Student: How does a nanobody grip a surface crowded with carboxylates, where water competes for every polar group and nonpolar footholds are scattered? The site lies on a HicB-like antitoxin domain protein from Sutterellaceae.

The target is: MRYPVAVWVENGAYSAEVPDLPGVITEADSIEELETMVQDAASGWMECELDDGRAIPSPTCIENYLSDEDYQDCTWMLVDIDMSKLSDKTERLNICLPSRALRRLDLLAAKSGESRSGFLAKTIYSLNG

The starting nanobody is: QWQLVESGGGLVQAGGSLRLSCTASGFTSSDYVMGWYRQTAGNEREWVAFITPEGRTRYADSVKGRFTISRDNAKNTVYLQMNSLKPEDTAVYYCAAYQPRYGAGDRSYSYWGQGTPVTVSS

Here is the predicted structure of the unmutated complex.
Amino acid sequence: MRYPVAVWVENGAYSAEVPDLPGVITEADSIEELETMVQDAASGWMECELDDGRAIPSPTCIENYLSDEDYQDCTWMLVDIDMSKLSDKTERLNICLPSRALRRLDLLAAKSGESRSGFLAKTIYSLNG
Amino acid sequence: QWQLVESGGGLVQAGGSLRLSCTASGFTSSDYVMGWYRQTAGNEREWVAFITPEGRTRYADSVKGRFTISRDNAKNTVYLQMNSLKPEDTAVYYCAAYQPRYGAGDRSYSYWGQGTPVTVSS
């Protein structure tokens, strides 16, 4: 999922916030490092939210923040967060699915460049319960 | 020994005000993102506000315009001024801290205080 990230630059350092994920705040010395720092911070935030039984907020558009006083002086970037890579204990299990459902699962996972299990985990984390 | 101690909670009538304090020891709070969270009985913890090392402040929509986060670096203390309180603001309020440079993984909520209860009566 790609989240809009607000970026500020001061004295050669970058700081970032992810408005759709309140509390994801990090900094770095370069844009390349910043993207990695945002991915790590967002993943940790998401793990905490899932541990608390909450769904992960979907990304919104940058346009939602253009009139927001909090974000008037920032630059925007988009950062992809791979929810299939969230840290957790992996358990192996066997399941039975209808063949049509399994084919669709494999098609969707392939479109996203993900494994079967990675796509399932990411999808489950995004569902409201 | 890293420690966050909240204070200032209590019972207040709707429309009233309270000021919560969170004093840090063992680290310099101005180097950290400092946040306030709250939890009602039987529900999950919810974010309320944060202040960054650069001084940017952010608020949940439910409290924007009513609550103000600030800090006093000389006292190593972060405050939450809560005005125009409503019964739905009743919760245990927690202070939390993390460093932005080390905010990877589960470190976004690395340090928590014990909580201070706030009750807003009708």
């Amino acid at each position: 999922m790609r989240y809009p990230v607000a970026v500020w630059v001061e004295n050669g350092a970058y700081s970032a916030e992810v408005p759709d994920l309140p509390g994801v705040i990090t900094e770095a010395d370069s844009i390349e490092e910043l993207e990695t720092m945002v991915q790590d911070a967002a993943s940790g935030w998401m793990e905490c939210e899932l541990d608390d039984g909450r769904a992960i907020p979907s990304p919104t558009c940058i346009e939602n923040y253009l009139s927001d006083e909090d974000y008037q002086d920032c630059t925007w970037m988009l950062v992809d967060i791979d929810m299939s890579k969230l840290s957790d204990k992996t358990e192996r299990l066997n399941i039975c699915l209808p063949s049509r459902a399994l084919r669709r699962l494999d098609l969707l996972a392939a479109k996203s460049g993900e494994s079967r299990s990675g796509f399932l985990a990411k999808t489950i984390y995004s569902l409201n319960g | 020994q890293w420690q966050l101690v909240e204070s200032g909670g209590g019972l207040v009538q709707a429309g009233g005000s309270l000021r919560l304090s969170c004093t840090a020891s063992g680290f310099t709070s101005s180097d950290y993102v400092m946040g306030w969270y709250r939890q009602t009985a039987g529900n999950e913890r919810e974010w309320v506000a944060f202040i960054t090392p650069e001084g940017r402040t952010r608020y949940a929509d439910s409290v924007k315009g009513r609550f103000t986060i600030s800090r006093d670096n000389a006292k190593n203390t972060v405050y939450l001024q809560m005005n125009s309180l409503k019964p739905e603001d009743t919760a245990v309020y927690y202070c939390a801290a993390y460093q932005p440079r080390y905010g990877a993984g589960d470190r976004s909520y690395s340090y928590w205080g014990q909580g201070t209860p706030v009750t807003v009566s009708s």

Tutor: Whatever loses water on contact needs a suitable partner in return. All structures and binding effects here are inferred by computation, not observed. Numbering runs sequentially along each chain, with no antibody scheme, and each variant is built on and compared with the best design so far.

Student: In the binder's CDR3 loop, Asp106 only grazes target Gly44 and Cys48. What does Asp106→Tyr do?

Tutor: The calculation has no real preference, so the starting design stays. The tyrosine rests against target Cys48 and Asp52 and hydrogen-bonds to Asp52, while binder Tyr98 loses its packing on target Ile25. Gain and loss may cancel.

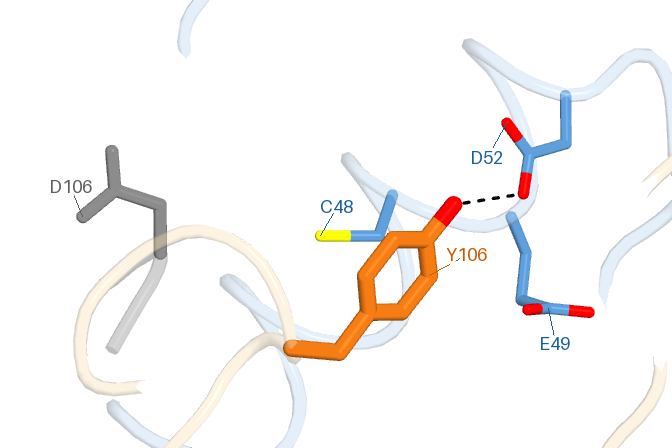
Asp106→Tyr near target Cys48 and Asp52, with the old binder laid onto the new pose, the old side chain gray, the new one orange and target residues blue. These views use one predicted model apiece and draw its polar contacts as dashes; the text follows the consensus of the predictions, so the two can differ.

Student: What about Tyr98→Ala, Gly103→Ala and Ser108→Gly together in CDR3? Tyr98 lies against target Ile25 and hydrogen-bonds to the backbone there and at Gly23. Gly103 skims target Asp40 and Ala41, and Ser108 has no lasting contact.

Tutor: This variant is favored by the calculation and becomes the best design so far. Ala98 and Gly108 make no steady contact, but Ala103 forms a backbone-to-backbone hydrogen bond with target Ile25, on a strand. The backbone bond to target Thr26 passes from binder Pro100 to Arg101, which loses its salt bridge to target Asp29. The loop seems to settle differently along the strand, though this variant alone cannot credit any one swap.

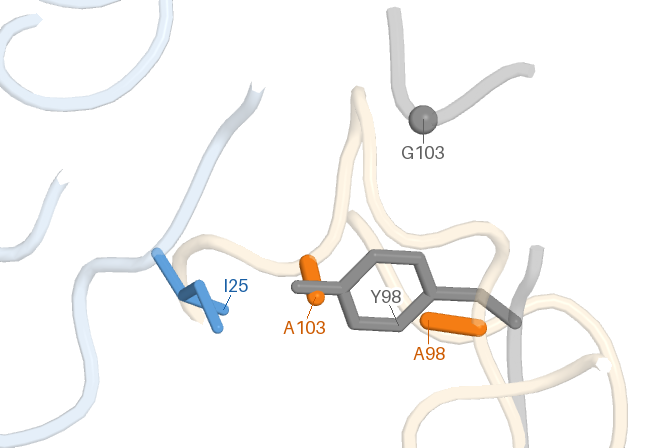
Gly103→Ala and Tyr98→Ala beside target Ile25, with the old binder laid onto the new pose.

Student: Binder Asp106 now sits near the like charge of target Asp52. How does Asp106→Tyr fare here?

Tutor: This time the calculation favors it, and it is carried forward. Tyr106 again lies against the target helix at Cys48 and Asp52 and hydrogen-bonds to Asp52, although binder Arg107 loses a salt bridge to target Glu47. The swap plausibly relieves repulsion, and there is no longer a Tyr98 contact to sacrifice. The same swap can have different value in different surroundings.

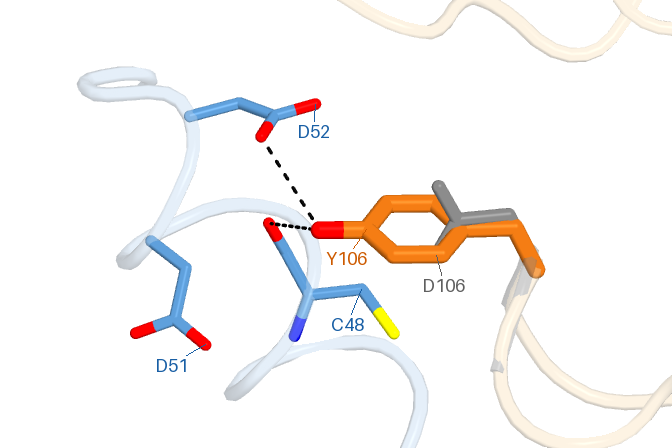
Asp106→Tyr with target Cys48, Asp51 and Asp52.

Student: In CDR2, Phe50 covers target Gly23 and Ile25. What happens with Phe50→Ser?

Tutor: It comes out about level, and Phe50 stays. Serine hardly reaches Ile25, but binder Ala103 and Ala104 gain packing on target Ile25 and Val24, respectively. CDR3 may be making up for the missing ring.

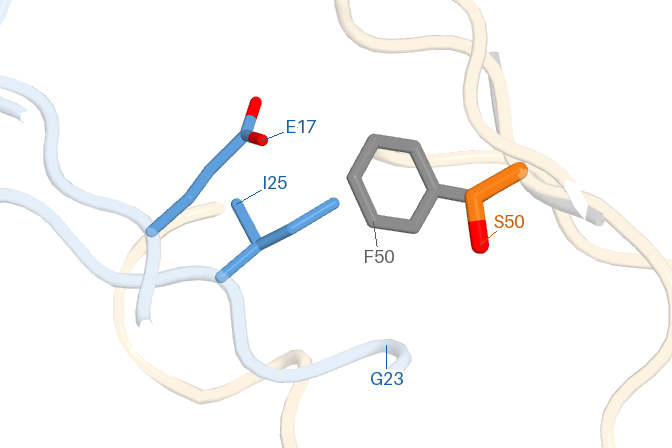
Phe50→Ser with target Glu17, Gly23 and Ile25.

Student: Suppose Ala103→Gly, Tyr106→Asp and Gly108→Ser come together. Ala103 has its backbone bond to target Ile25, Tyr106 meets target Cys48 and Asp52, and Gly108 has no steady partner.

Tutor: That combination is strongly disfavored by the calculation and is dropped. Gly103 merely brushes target Ile25 and Ala41, and Asp106 does the same at target Trp45 and Cys48. Binder Arg101 regains target Asp29 but loses Thr26 and Met37. Loosening the hold on both strand and helix is a likely cause, though the swaps' shares are unresolved.

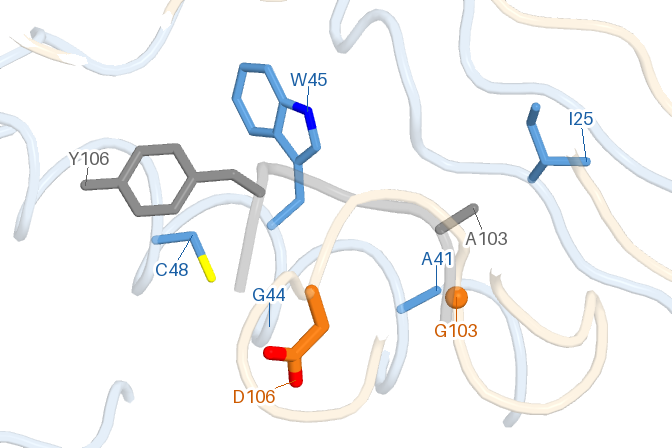
Tyr106→Asp and Ala103→Gly near target Ile25, Ala41, Trp45 and Cys48, with the old binder laid onto the new pose.

Student: Binder Ala104 sits against Ala41 of the target helix. What of Ala104→Gly?

Tutor: Glycine is favored, giving a new best design so far. It makes only glancing contact with target Val24, Ile25, Ala41 and Trp45, while binder Tyr102 gains packing on target Met37, and binder Arg58 on target Trp8. Losing the methyl group, or gaining backbone freedom, may let other residues seat better.

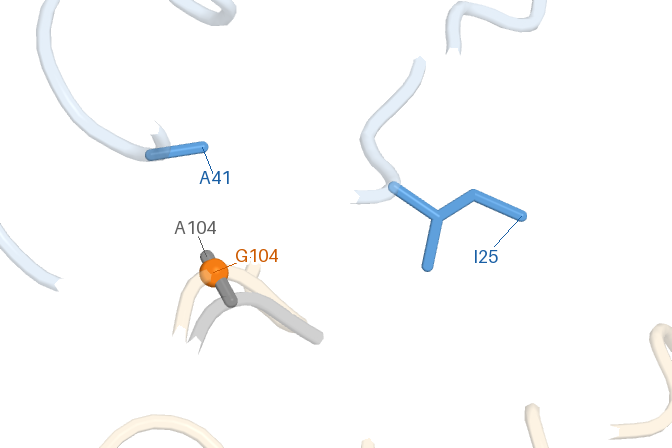
Ala104→Gly beside target Ile25 and Ala41.

Student: Consider Glu54→Arg, Pro100→Gly and Tyr106→Asp. In CDR2, Glu54 touches the like-charged target Glu10 and hydrogen-bonds to target Asn11. Pro100 leans on target Glu27, and Tyr106 on target Cys48 and Asp52.

Tutor: The calculation disfavors this set by a wide margin, so none is kept. Arg54 does form salt bridges with target Glu10 and Glu27, but binder Arg56 loses its own to Glu10. Gly100 has no stable contact, and Asp106 scarcely meets target Cys48. The new charge pairs apparently cannot offset the losses, and the effect of Arg54 alone remains unknown.

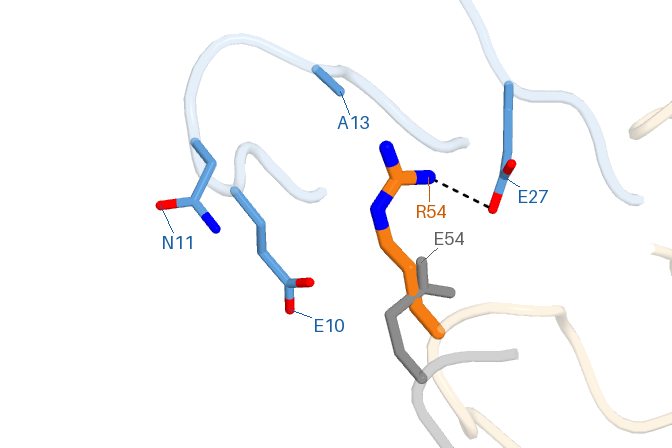
Glu54→Arg with target Glu10, Asn11 and Glu27.

Student: Gln99 in CDR3 has no persistent contact with the target. How about Gln99→Arg?

Tutor: It is neither favored nor disfavored, and Gln99 remains. The arginine finds no partner either, suggesting that positive charge needs the right placement to help, even against an acidic target.

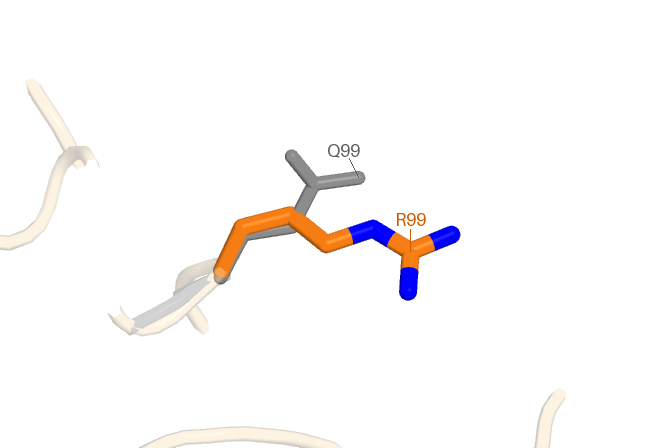
Gln99→Arg, with no target residue close enough to be drawn.

Student: What does Ala103→Gly do alone, given the alanine's backbone bond to target Ile25?

Tutor: It is heavily disfavored, so Ala103 stays. Glycine only skims target Ile25 and Thr26, and that bond is gone. Despite some gains elsewhere, binder Arg101 and Tyr102 leave target Met37, and binder Tyr106 loses its hydrogen bond to target Asp52. Glycine has the same backbone bonding groups, so alanine probably helps by restricting the loop to a suitable shape.

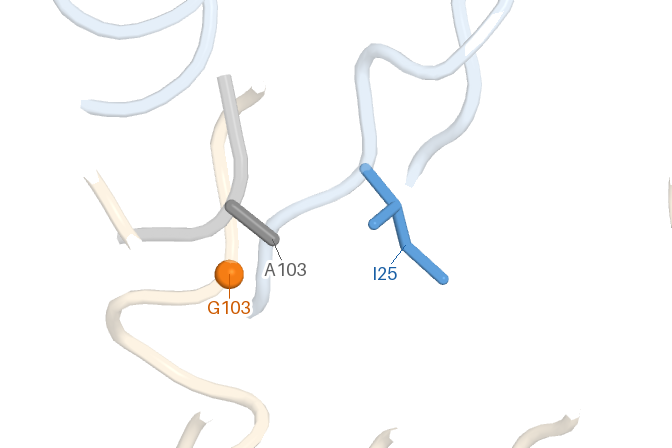
Ala103→Gly beside target Ile25.

Student: Arg58 in CDR2 lies against target Trp8, forms salt bridges with target Glu17 and Asp70, and hydrogen-bonds to the Asp70 backbone. What follows from Arg58→Tyr?

Tutor: The calculation strongly disfavors it, and Arg58 is retained. The variant cannot be placed reliably on the target, so its contacts are unknown. A neutral ring cannot replace those salt bridges, which may be what anchors this side of the binder.

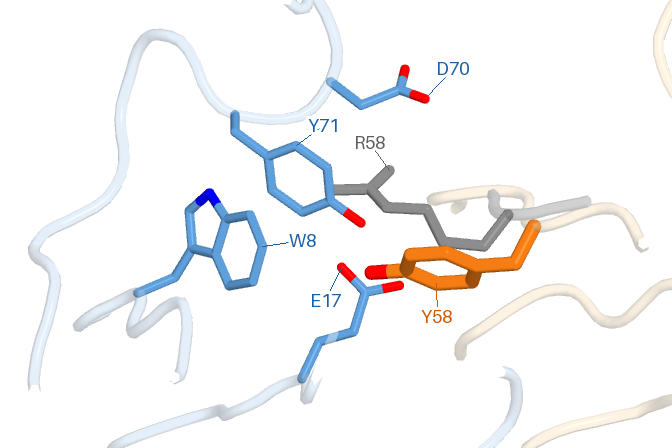
Arg58→Tyr with target Trp8, Glu17, Asp70 and Tyr71.

Student: And Gly104→Tyr, where the glycine lightly touches target Val24, Ile25, Ala41 and Trp45?

Tutor: That is disfavored, leaving glycine in place. The ring settles against target Ala41 and Gly44, but binder Tyr102 loses target Met37. That contact is also absent with alanine at 104, so a side chain here may displace the neighboring stretch of loop.

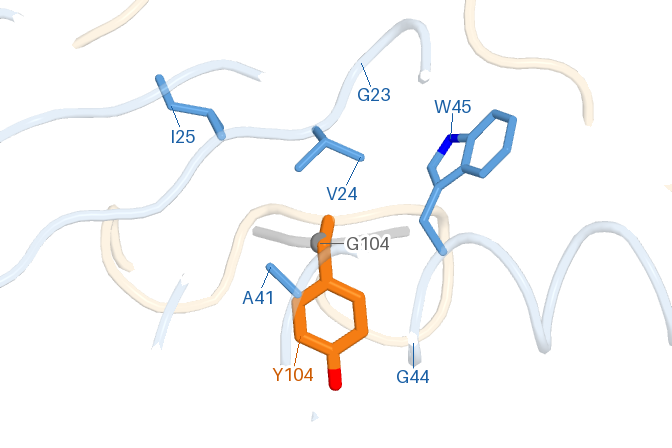
Gly104→Tyr among target Val24, Ile25, Ala41, Gly44 and Trp45.

Student: Binder Tyr106 rests on target Cys48 and Asp52 and hydrogen-bonds to the latter. How does Tyr106→Lys compare?

Tutor: The calculation rates them about equally, so tyrosine stays. Lysine keeps the Cys48 contact and forms a salt bridge with Asp52, though it approaches the like charge of target Arg54. Other contacts shift both ways. The position seems to accept either an aromatic or a flexible side chain that reaches Cys48 and complements Asp52.

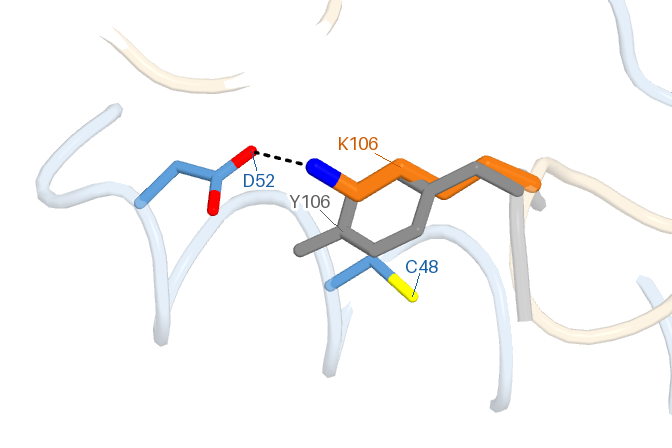
Tyr106→Lys with target Cys48 and Asp52.

Student: Arg56 in CDR2 lies on target Trp8, hydrogen-bonds to target Ser15, and pairs with target Glu10 and Glu17. What about Arg56→Phe?

Tutor: Phenylalanine is sharply disfavored and is not adopted. It holds no steady contact, even with Trp8, and binder Phe50 and Glu54 lose their packing on target Glu17 and Glu10, respectively. A nonpolar ring presumably has little to offer these carboxylates.

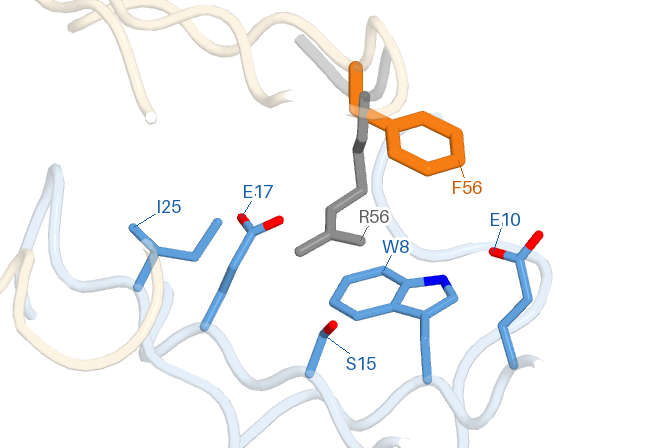
Arg56→Phe with target Trp8, Glu10, Ser15 and Glu17.

Student: From that same arginine, with the same partners, what does Arg56→Val give?

Tutor: The calculation disfavors it too, though less severely, and Arg56 stays. Valine just grazes target Glu17, and the same neighboring contacts disappear. Both results point to the loss of arginine's polar network. The smaller residue may be easier to accommodate, but the contacts don't establish why the penalties differ.

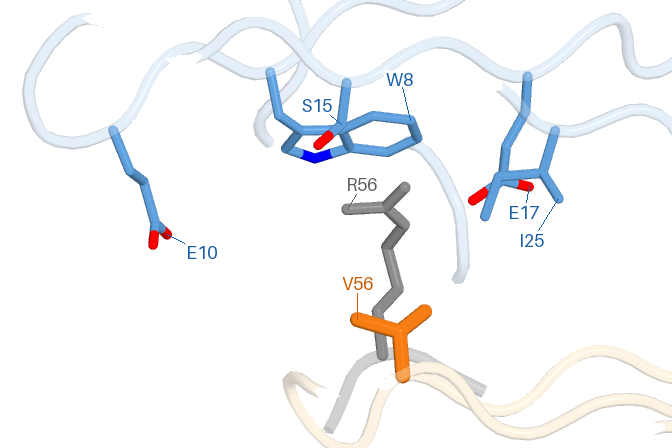
Arg56→Val with target Trp8, Glu10, Ser15 and Glu17.

Student: Take Glu54→Arg, Tyr106→Asp and Arg107→Tyr together. Glu54 meets target Glu10 and Asn11, Tyr106 meets target Cys48 and Asp52, and Arg107 lies along target Cys48 and Asp51, with a salt bridge to Asp51.

Tutor: This variant is strongly disfavored by the calculation and is set aside. Arg54 touches target Glu10 without a salt bridge, while Asp106 and Tyr107 both contact target Cys48 and leave Asp51 and Asp52 without their former partners. Poorer charge matching along the helix is a reasonable explanation, but no single swap can be blamed.

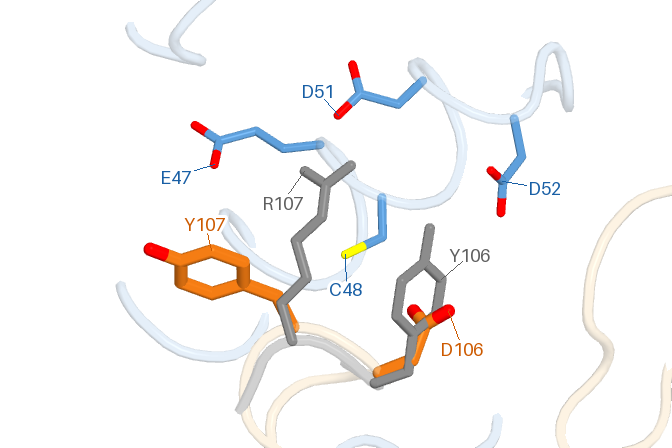
Arg107→Tyr and Tyr106→Asp with target Glu47, Cys48, Asp51 and Asp52.

Student: Which design is best overall?

Tutor: The one carrying Tyr98→Ala, Gly103→Ala, Ala104→Gly, Asp106→Tyr and Ser108→Gly. The calculation strongly favors it over the start, and its interface is predicted with confidence.

Its sequence is: QWQLVESGGGLVQAGGSLRLSCTASGFTSSDYVMGWYRQTAGNEREWVAFITPEGRTRYADSVKGRFTISRDNAKNTVYLQMNSLKPEDTAVYYCAAAQPRYAGGYRGYSYWGQGTPVTVSS

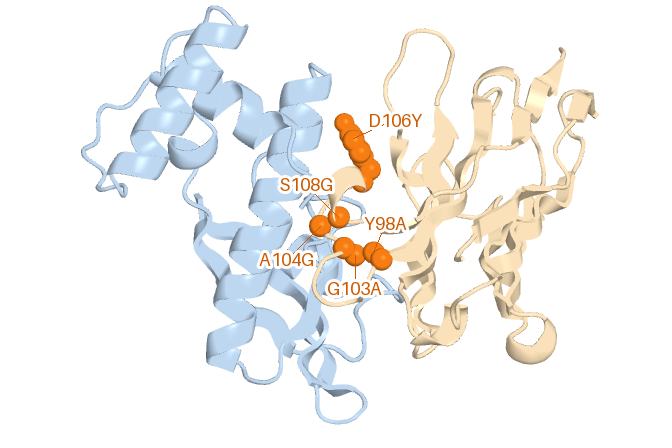
The whole final complex, with the target pale blue, the binder pale orange and side chains that differ from the start as orange spheres.

Student: So what does this target want from a binder?

Tutor: The predictions favor arginines at binder positions 56 and 58, facing target Glu10, Glu17 and Asp70 around Trp8. In CDR3 they favor alanine at 103, with its backbone bonded to target Ile25, and glycine at 104. At 106, tyrosine or lysine suits target Cys48 and Asp52. Binder Arg101 and Arg107 also pair with target Glu33 and Asp51 in the model, though neither is tested alone, and nor are binder Ala98 and Gly108.

The predictions argue against replacing either CDR2 arginine with the uncharged residues tried, against glycine at 103 or bulk at 104, and against aspartate at 106 in this loop. They are indifferent to serine at 50 or an unpaired arginine at 99. Better predicted binding appears to come from positive charges that meet specific acids, and from a loop shaped to lie along the target's strand.